Side-chain changes at the interface of a minibinder and a Bacillota resolvase

The starting design was a helical minibinder of 93 residues, modelled against a resolvase from Bacillota, or possibly one domain of that protein.

Target sequence: MTTEELYELQEDGNLGYACVYKKGDNGIHTDYMFPMTAENIANFIGKNAYTADKIIMTDMCDRLICESIYGGFIMTCPNQKLCRDIIPHLAPIQQGEKEPKDFPVATREEMEALWHSEEEAVMQAEFRML

Starting design: GGVDYEAVAEEVAEAYEEVKEEAAEEIEEGELDPSYSAVPKVYAQSLFNQLSREIFEREPGSEERMAAANEALLKAKSAEEVGEIVLDYLESQ

Computed backbone of the complex, before any changes:
């Protein structure tokens, strides 16, 4: 993603993590970041669940939202509105009635690199003003 | 030993039927799109996975059978089929 796209992703609000454990990778995982809307969660699961052993999704406070395990969806809090809202988006995708939509997804690494470069730029600007 | 597999399968089948009935009411009231017929199946799948996790602690080598059960639940057409799929899985462990 471009720097501008990474900034836009943060400004959409409700940013969270999706930790993906791919099949055959000996527990190696990749962390992704995007706004945790019901639609985004459903599309991400629809794209990734068949190639992953496990997907674990959290908010920015590491509170568990939901999981996909061996292609099966698991609601962490089945009575919460978000968890209930995910299923209507996910079910048509899992039935093959709807293709999962593309949407902006960052890796954790590229988002953290942006945060680091932001800190460096602020420090440089402060030194120039002295 | 100790877990009544028929009771667990019935619990998932009853949840499927309950969600199916609730969805039918929401469709009649205009609150849910009639095209969302798969909602009860995904709800049943979620409950199945939660209960299986509690029962078996996810032994290595069971993942192919669990994936097959998850896929079969998405194709189920009745509460009876849901119960049969869940029971077959539990008894195969």
């Amino acid at each position: 993603m471009t720097t501008e796209e990474l900034y836009e992703l943060q400004e959409d609000g409700n940013l969270g993590y999706a930790c993906v454990y791919k099949k055959g990778d000996n527990g190696i995982h990749t962390d992704y970041m995007f706004p945790m809307t019901a639609e985004n969660i459903a599309n991400f699961i629809g794209k990734n669940a068949y190639t992953a052993d496990k997907i674990i999704m959290t908010d920015m406070c590491d509170r568990l939202i939901c999981e996909s395990i061996y292609g099966g969806f698991i609601m962490t809090c089945p009575n919460q509105k978000l968890c209930r809202d995910i299923i209507p988006h996910l079910a048509p995708i899992q039935q093959g009635e709807k293709e999962p939509k593309d949407f902006p997804v960052a890796t954790r690494e590229e988002m953290e690199a942006l945060w680091h470069s932001e800190e460096e730029a602020v420090m440089q600007a402060e030194f120039r003003m002295l | 030993g100790g877990v009544d597999y028929e009771a667990v399968a019935e619990e998932v089948a009853e949840a499927y039927e309950e969600v199916k009935e609730e969805a039918a009411e929401e469709i009649e009231e205009g609150e849910l799109d009639p095209s969302y017929s798969a909602v009860p199946k995904v709800y049943a799948q979620s409950l199945f996975n939660q209960l299986s996790r509690e029962i078996f602690e996810r032994e290595p080598g069971s993942e192919e059978r669990m994936a097959a059960a998850n896929e079969a639940l998405l194709k189920a057409k009745s509460a009876e089929e849901v119960g049969e799929i869940v029971l077959d899985y539990l008894e195969s462990q």

All structures and effects described here came from computational prediction and assessment of the interface, and none was measured.

The binder's second helix lay across a helix and a strand of the target. Binder A38, V39, V42 and Y43, with Y36 from the preceding loop, covered a largely nonpolar surface comprising target F73, M75, I87, P88, A91 and P92. Further along, binder Q45, S46 and N49 hydrogen-bonded to the target's strand backbone at F73 and M75, and binder R53 formed a salt bridge with target E67. The third helix rested against target Y70, G72, Q94 and Q95. Each mutant was built from and compared with the best design so far, called the template, and every change refers to a binder position.

1. The first mutant combined S35A, Y36L and A67R. Binder S35 had grazed target E97, Y36 had packed on target P88 and P92, and A67 had only brushed target Y70. Computed scoring placed the mutant above the starting design, and it became the template. A35 and L36 kept their predecessors' contacts, whereas R67 packed on target Y70 and hydrogen-bonded to the backbone of target A49, Y50 and A52. Arginine's reach and its ability to donate to several carbonyls offered a plausible explanation, although this mutant could not apportion the credit.

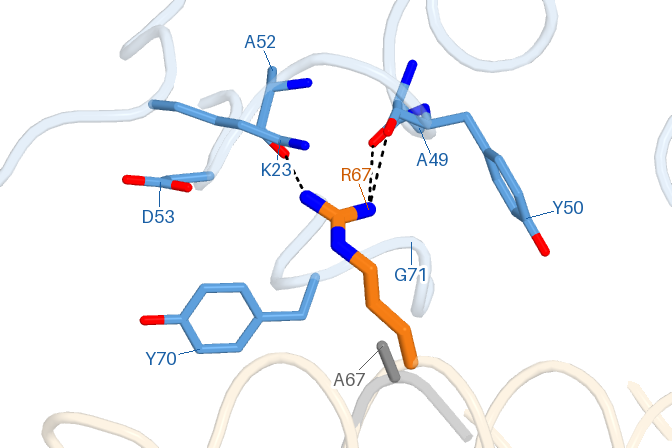
Binder A67R near target A49, Y50, A52 and Y70, with the old side chain in gray, the new one in orange and target residues in blue. The close-ups each come from a single predicted structure, whose polar contacts are dashed; a bond that most other predictions lack is treated as absent in the text.

2. V42L enlarged a binder residue that had packed on target F73, I87 and A91. The change was predicted to be about affinity-neutral and was not retained. Leucine kept target I87 and A91 but traded F73 for L90, while binder R67 lost its bond to target A49. One nonpolar contact had apparently replaced another without net benefit.

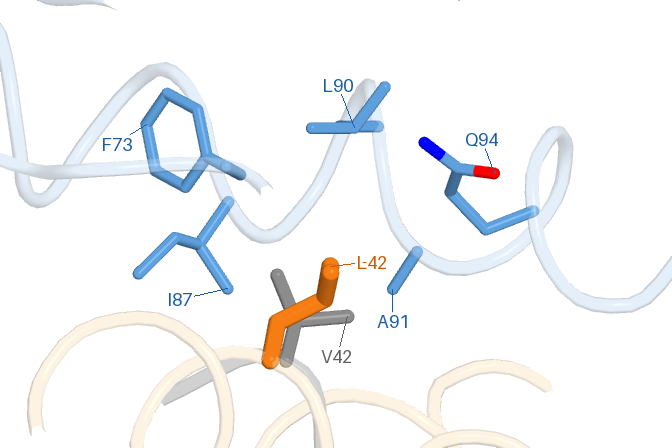
Binder V42L among target F73, I87, L90 and A91.

3. V39L, E71Q and L74Y were introduced together. Binder V39 had packed on target I87, and E71 had packed against and hydrogen-bonded to target Y50. Binder L74 had rested on target Q94, with a backbone hydrogen bond to Q95. The combination weakened predicted binding and was discarded. L39 still met target I87, but Q71 scarcely reached Y50, and Y74 gained a hydrogen bond to Q94 while losing that to Q95. Elsewhere the binder gained contacts, including a salt bridge to target R84, but lost packing on target A91, P92 and Q95. This loosening along the target helix may have outweighed the gains.

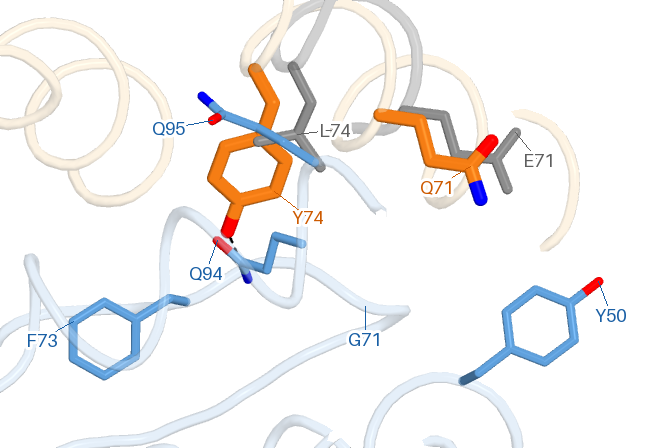
Binder L74Y and E71Q with target Y50, Q94 and Q95.

4. R67M replaced the arginine that had packed on target Y70 and bonded to the backbone of target A49, Y50 and A52. With this change the complex was expected to be less stable, so the template stood. Methionine preserved the packing on Y70 but could not donate hydrogen bonds. The value of arginine therefore seemed to lie in its charged tip, beyond its length alone.

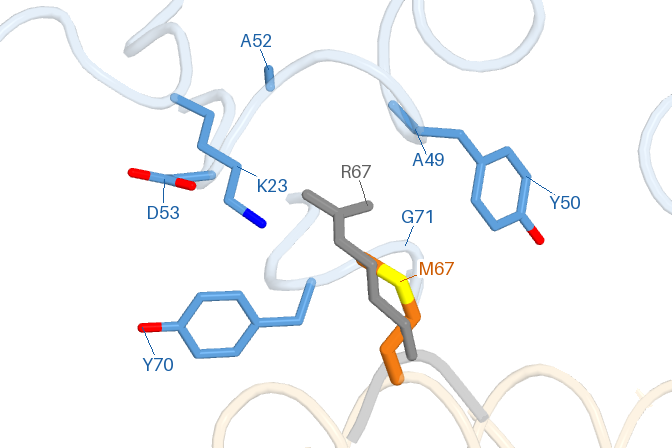
Binder R67M beside target A49, Y50, A52 and Y70.

5. S46Y altered a serine that had packed on target F73 and hydrogen-bonded to the backbone of target M75. The mutant's computed standing was far below the template's, and it was dropped. No reliable binding arrangement emerged. Serine held its hydroxyl close to the target strand, in a space probably too tight for an aromatic ring.

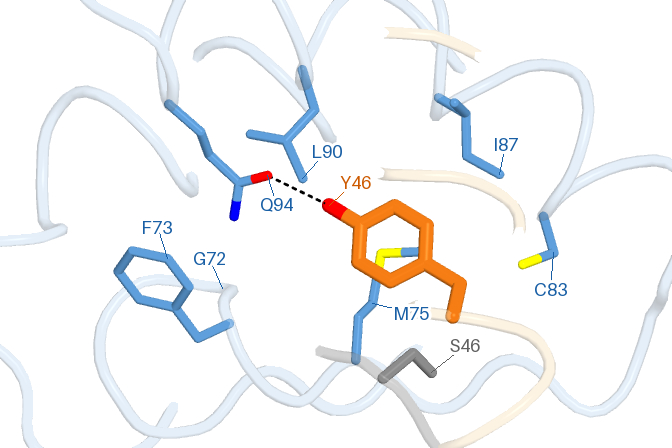
Binder S46Y near target F73, M75, C83 and I87.

6. This mutant carried V42M, N70I and L74K. Binder V42 had contacted target F73, I87 and A91, and L74 had contacted target Q94 and Q95. Binder N70 had bonded to the backbone of target Y70 and lain against G71 and G72. The set was predicted to be strongly affinity-reducing and was rejected. The binder could not be placed with confidence. Isoleucine could not have reproduced the asparagine's hydrogen bond, but the other changes may also have contributed.

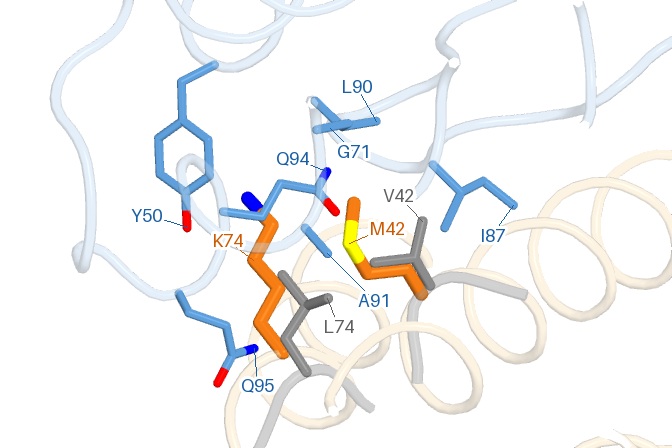
Binder V42M and L74K, laid onto the template's pose, with target I87, A91, Q94 and Q95.

7. I27L was combined with the reversions L36Y and R67A. Binder I27 had made no persistent target contact, L36 had packed on target P88 and P92, and R67 had engaged target A49, Y50, A52 and Y70. The changes weakened modelled binding and were not kept. L27 stayed clear of the target and Y36 covered the same prolines, but A67 merely brushed Y70. Given mutant 4, the missing arginine was the likeliest cause.

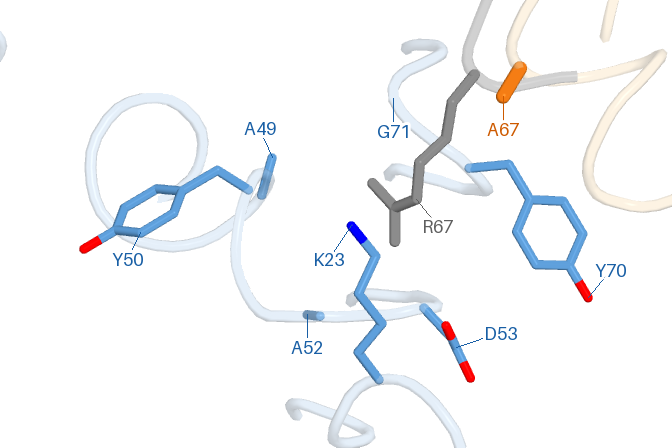
Binder R67A beside target A49, Y50, A52 and Y70.

8. E71M replaced the glutamate that had packed against and hydrogen-bonded to target Y50. The resulting complex was expected to be about as stable as before, and the template was unchanged. Methionine made no lasting contact with the target. The glutamate's bond thus appeared dispensable, perhaps because water could satisfy both partners equally well.

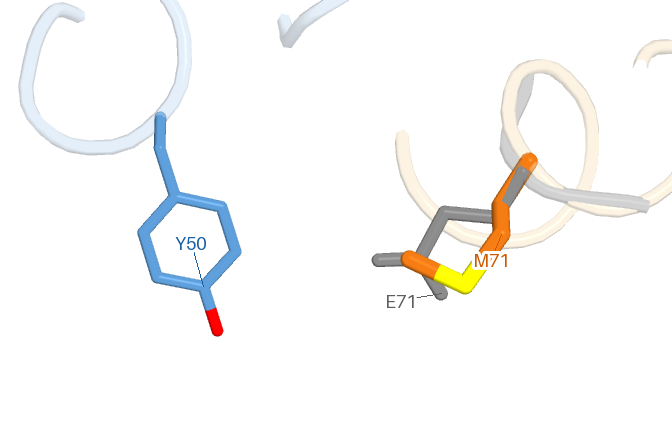
Binder E71M and target Y50.

9. Q45W was paired with E63H. Binder Q45 had packed on target G72 and bonded to the backbone of F73, while binder E63 had rested on target Y70, near the like-charged D53. Computation placed the pair far below the template, and both were abandoned. The model offered no dependable pose. Tryptophan may have crowded the target strand where glutamine had bonded to it, although its effect could not be separated from the histidine's.

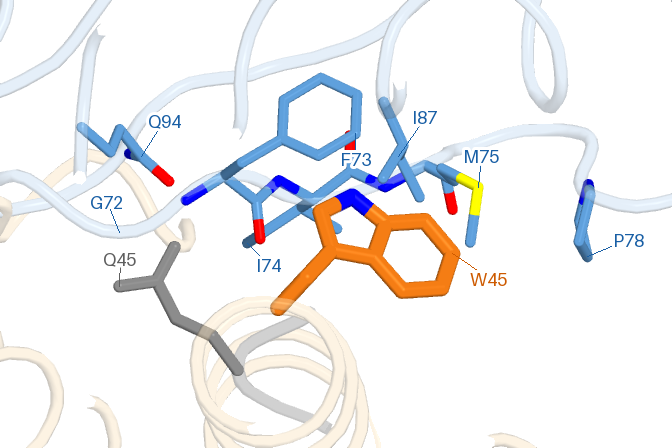
Binder Q45W, laid onto the template's pose, near target G72, F73 and I74.

10. A23M and E26L changed first-helix residues that had made no consistent contact with the target. The pair was predicted to be affinity-enhancing, and this mutant became the template. Neither new side chain engaged the target steadily, and binder R67 lost its bond to target A49, so the contacts did not explain the gain. An effect on the binder's own helix packing was possible.

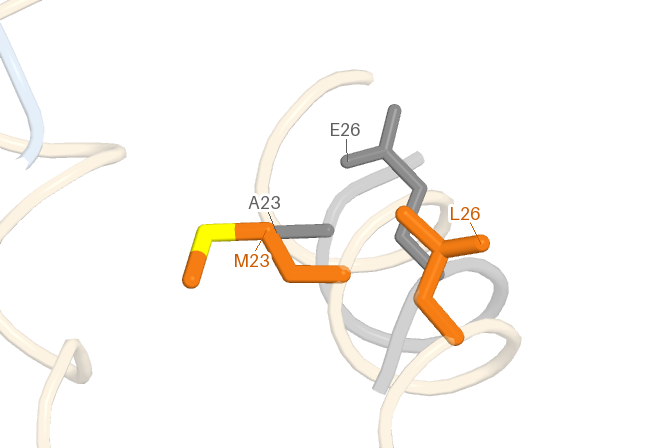
Binder E26L and A23M, with no target residue close enough to be drawn.

11. R53G and E63D were made together. Binder R53 had formed a salt bridge with target E67, and binder E63 in this template had formed one with target K23 while packing on Y70. Predicted binding weakened greatly, and the mutant was set aside. No trustworthy complex was obtained. Glycine removed a charge pair and may have destabilized its helix, while the shorter aspartate may have fallen short of target K23.

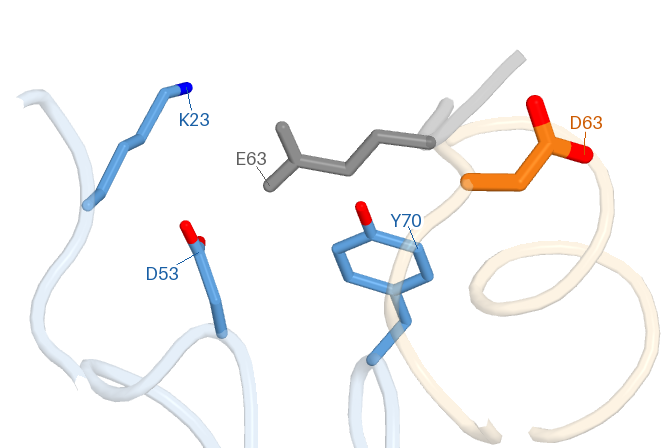
Binder E63D, laid onto the template's pose, with target K23, D53 and Y70.

12. This mutant combined V42Y, Y43E and E63D. Binder V42 had packed on target F73, I87 and A91, Y43 on target M75 and I87, and E63 had engaged target K23 and Y70. The complex was expected to be much less stable, so the template remained. The binder adopted a different pose, in which Y42 contacted target M75, I87 and Q94, E43 bonded to target Q80 and R84, and D63 had no steady partner. Added bulk and charge over the nonpolar patch may have displaced the helix, and the new polar contacts evidently did not compensate.

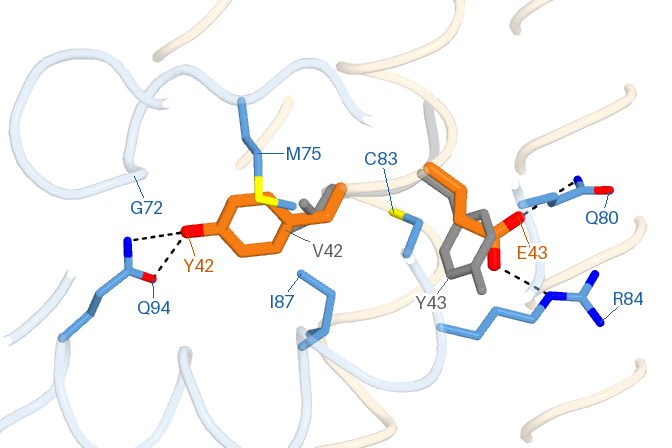
Binder V42Y and Y43E near target M75, Q80, R84, I87 and Q94, with the old binder laid onto the new pose.

13. S46N was paired with L74E. Binder S46 had contacted target F73 and the backbone of M75, and L74 had contacted target Q94 and Q95. The computed assessment put the mutant far below the template, and it was discarded. Its position on the target remained uncertain. Even asparagine may have been too large for the serine's site, though exchanging a packing leucine for a charged residue could also have been responsible.

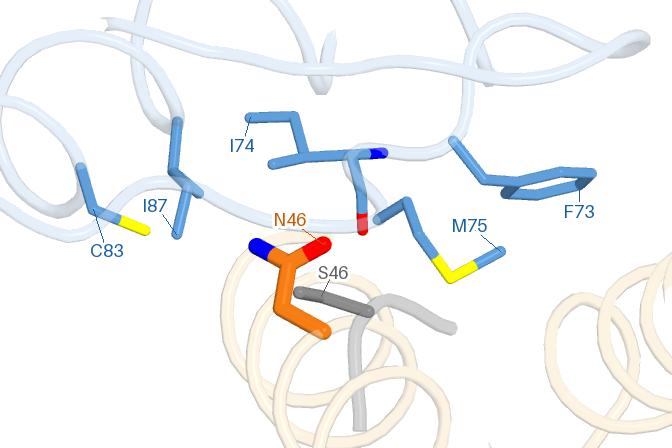
Binder S46N beside target F73, I74 and M75.

14. A35S, L36Y and R67A restored three starting residues. Binder A35 had grazed target E97, L36 had covered target P88 and P92, and R67 had bonded to target Y50 and A52 while packing on Y70. The reversion was predicted to be strongly affinity-reducing and was not adopted. S35 only brushed target P88, Y36 lost P92, and A67 made no steady contact. Binder A38 also slipped off target A91 and Q95, and Y43 off I87. Removing the arginine anchor may have contributed to this wider loosening.

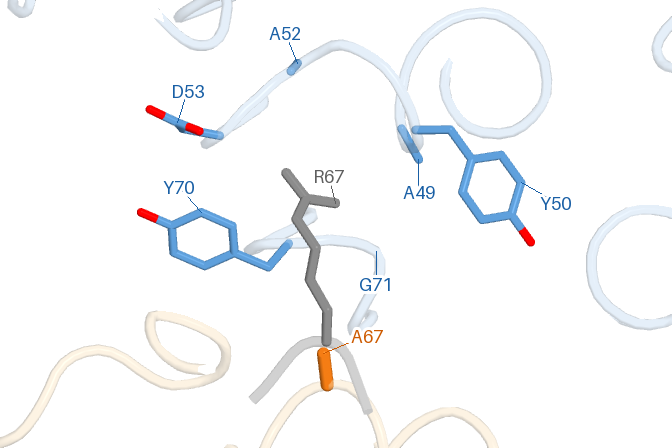
Binder R67A with target Y50, A52, D53 and Y70.

15. L74Y was tested alone, replacing the leucine that had packed on target Q94 and made a backbone bond to Q95. It weakened predicted binding and was rejected. Tyrosine retained both contacts, and binder N49 gained packing on target G72, so the contacts left the decline unexplained. The result suggested that L74Y had also contributed to the decline in mutant 3.

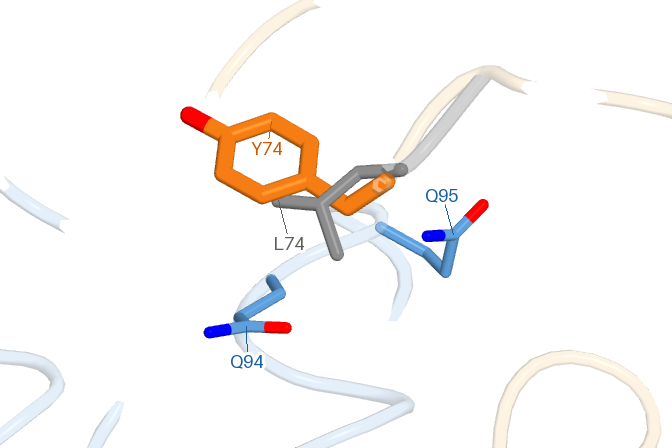
Binder L74Y against target Q94 and Q95.

16. S46Y was tried on the newer template, where the serine had still contacted target F73 and the backbone of M75. The complex was expected to be less stable, and serine was kept. This time the binder settled in a shifted pose, with Y46 bonding to the backbone of target C77 and packing on C77 and C83. Despite some new contacts nearby, binder Y43 lost target M75, and Q45 lost both G72 and its bond to F73. The ring apparently fitted only by moving the helix from its original seat.

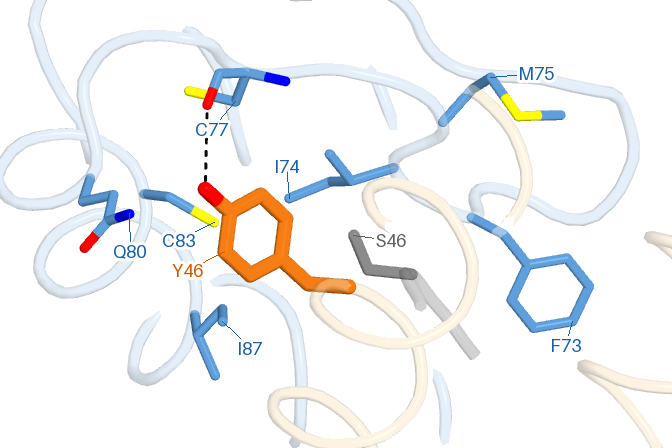
Binder S46Y among target F73, M75, C77 and C83.

17. V42T introduced a hydroxyl into the residue that had packed on target F73, I87 and A91. Computed scoring placed the mutant above the template, which it replaced. Threonine gave up F73 but kept I87 and A91, and it hydrogen-bonded to target Q94. Binder Q45 also bonded to Q94, and binder N49 and M66 gained packing on target I69. Being close to valine in shape, threonine probably preserved the fit while satisfying a polar neighbour, which leucine could not do.

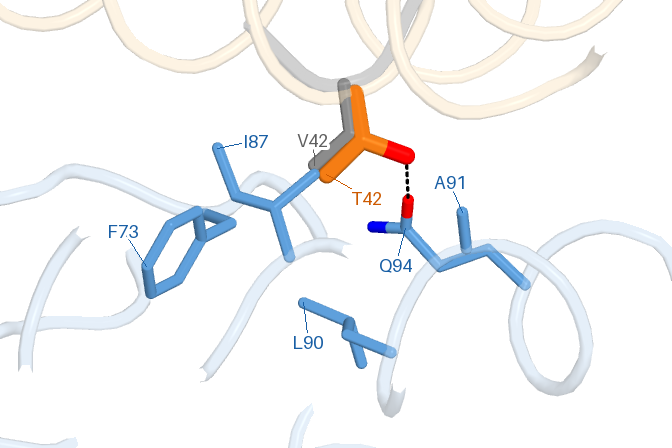
Binder V42T with target F73, I87, A91 and Q94.

18. A35R, E63D and M66Y were combined. Binder A35 had grazed target E97, E63 had engaged target K23 and Y70, and M66 had packed on target I69 and Y70. The set was predicted to be strongly affinity-reducing and was dropped. The binder took a different pose, with none of the new residues in sustained contact. Shortening one side chain and enlarging another beside target Y70 may have dislodged the third helix, but no single change could be blamed.

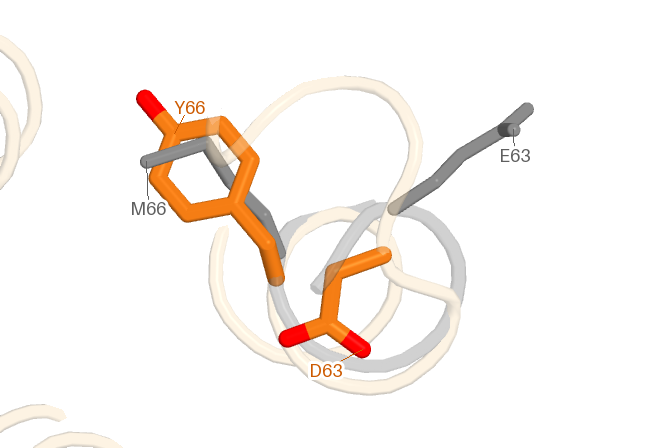
Binder E63D and M66Y, with the old binder laid onto the new pose and no target residue close enough to be drawn.

The best design was mutant 17, which carried A23M, E26L, S35A, Y36L, V42T and A67R. It ranked far above the starting design in predicted binding, and its interface was modelled with confidence.

Final design: GGVDYEAVAEEVAEAYEEVKEEMAELIEEGELDPALSAVPKTYAQSLFNQLSREIFEREPGSEERMRAANEALLKAKSAEEVGEIVLDYLESQ

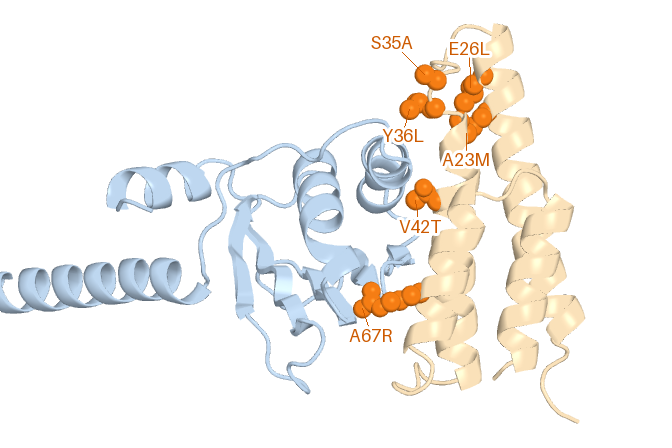
The whole final complex, with the target in pale blue, the binder in pale orange and side chains that differ from the start as orange spheres.

Overall, the predictions favored a binder that combined close nonpolar packing with hydrogen bonds to the target's exposed backbone. Binder L36, A38, V39, T42 and Y43 covered the patch around target M75, I87, P88 and A91, with position 42 best served by a compact residue able to bond to target Q94. Binder Q45, S46, N49 and N70 supplied polar groups to the target backbone between I69 and M75, and position 46 appeared to need a small side chain. Position 67 favored arginine, which in the final model bonded to the backbone of target Y50 and A52, paired with D53 and packed on Y70. Leucine was preferred to tyrosine at binder position 74, whereas glutamate at 71 was dispensable.

The predictions argued against bulk at binder position 46 and against losing the arginine at 67. Less directly, since these changes came only in combination, they disfavored aromatic residues at binder positions 42, 45 and 66, an acid at 43, and disturbing the salt bridges from binder R53 to target E67 and from binder E63 to target K23.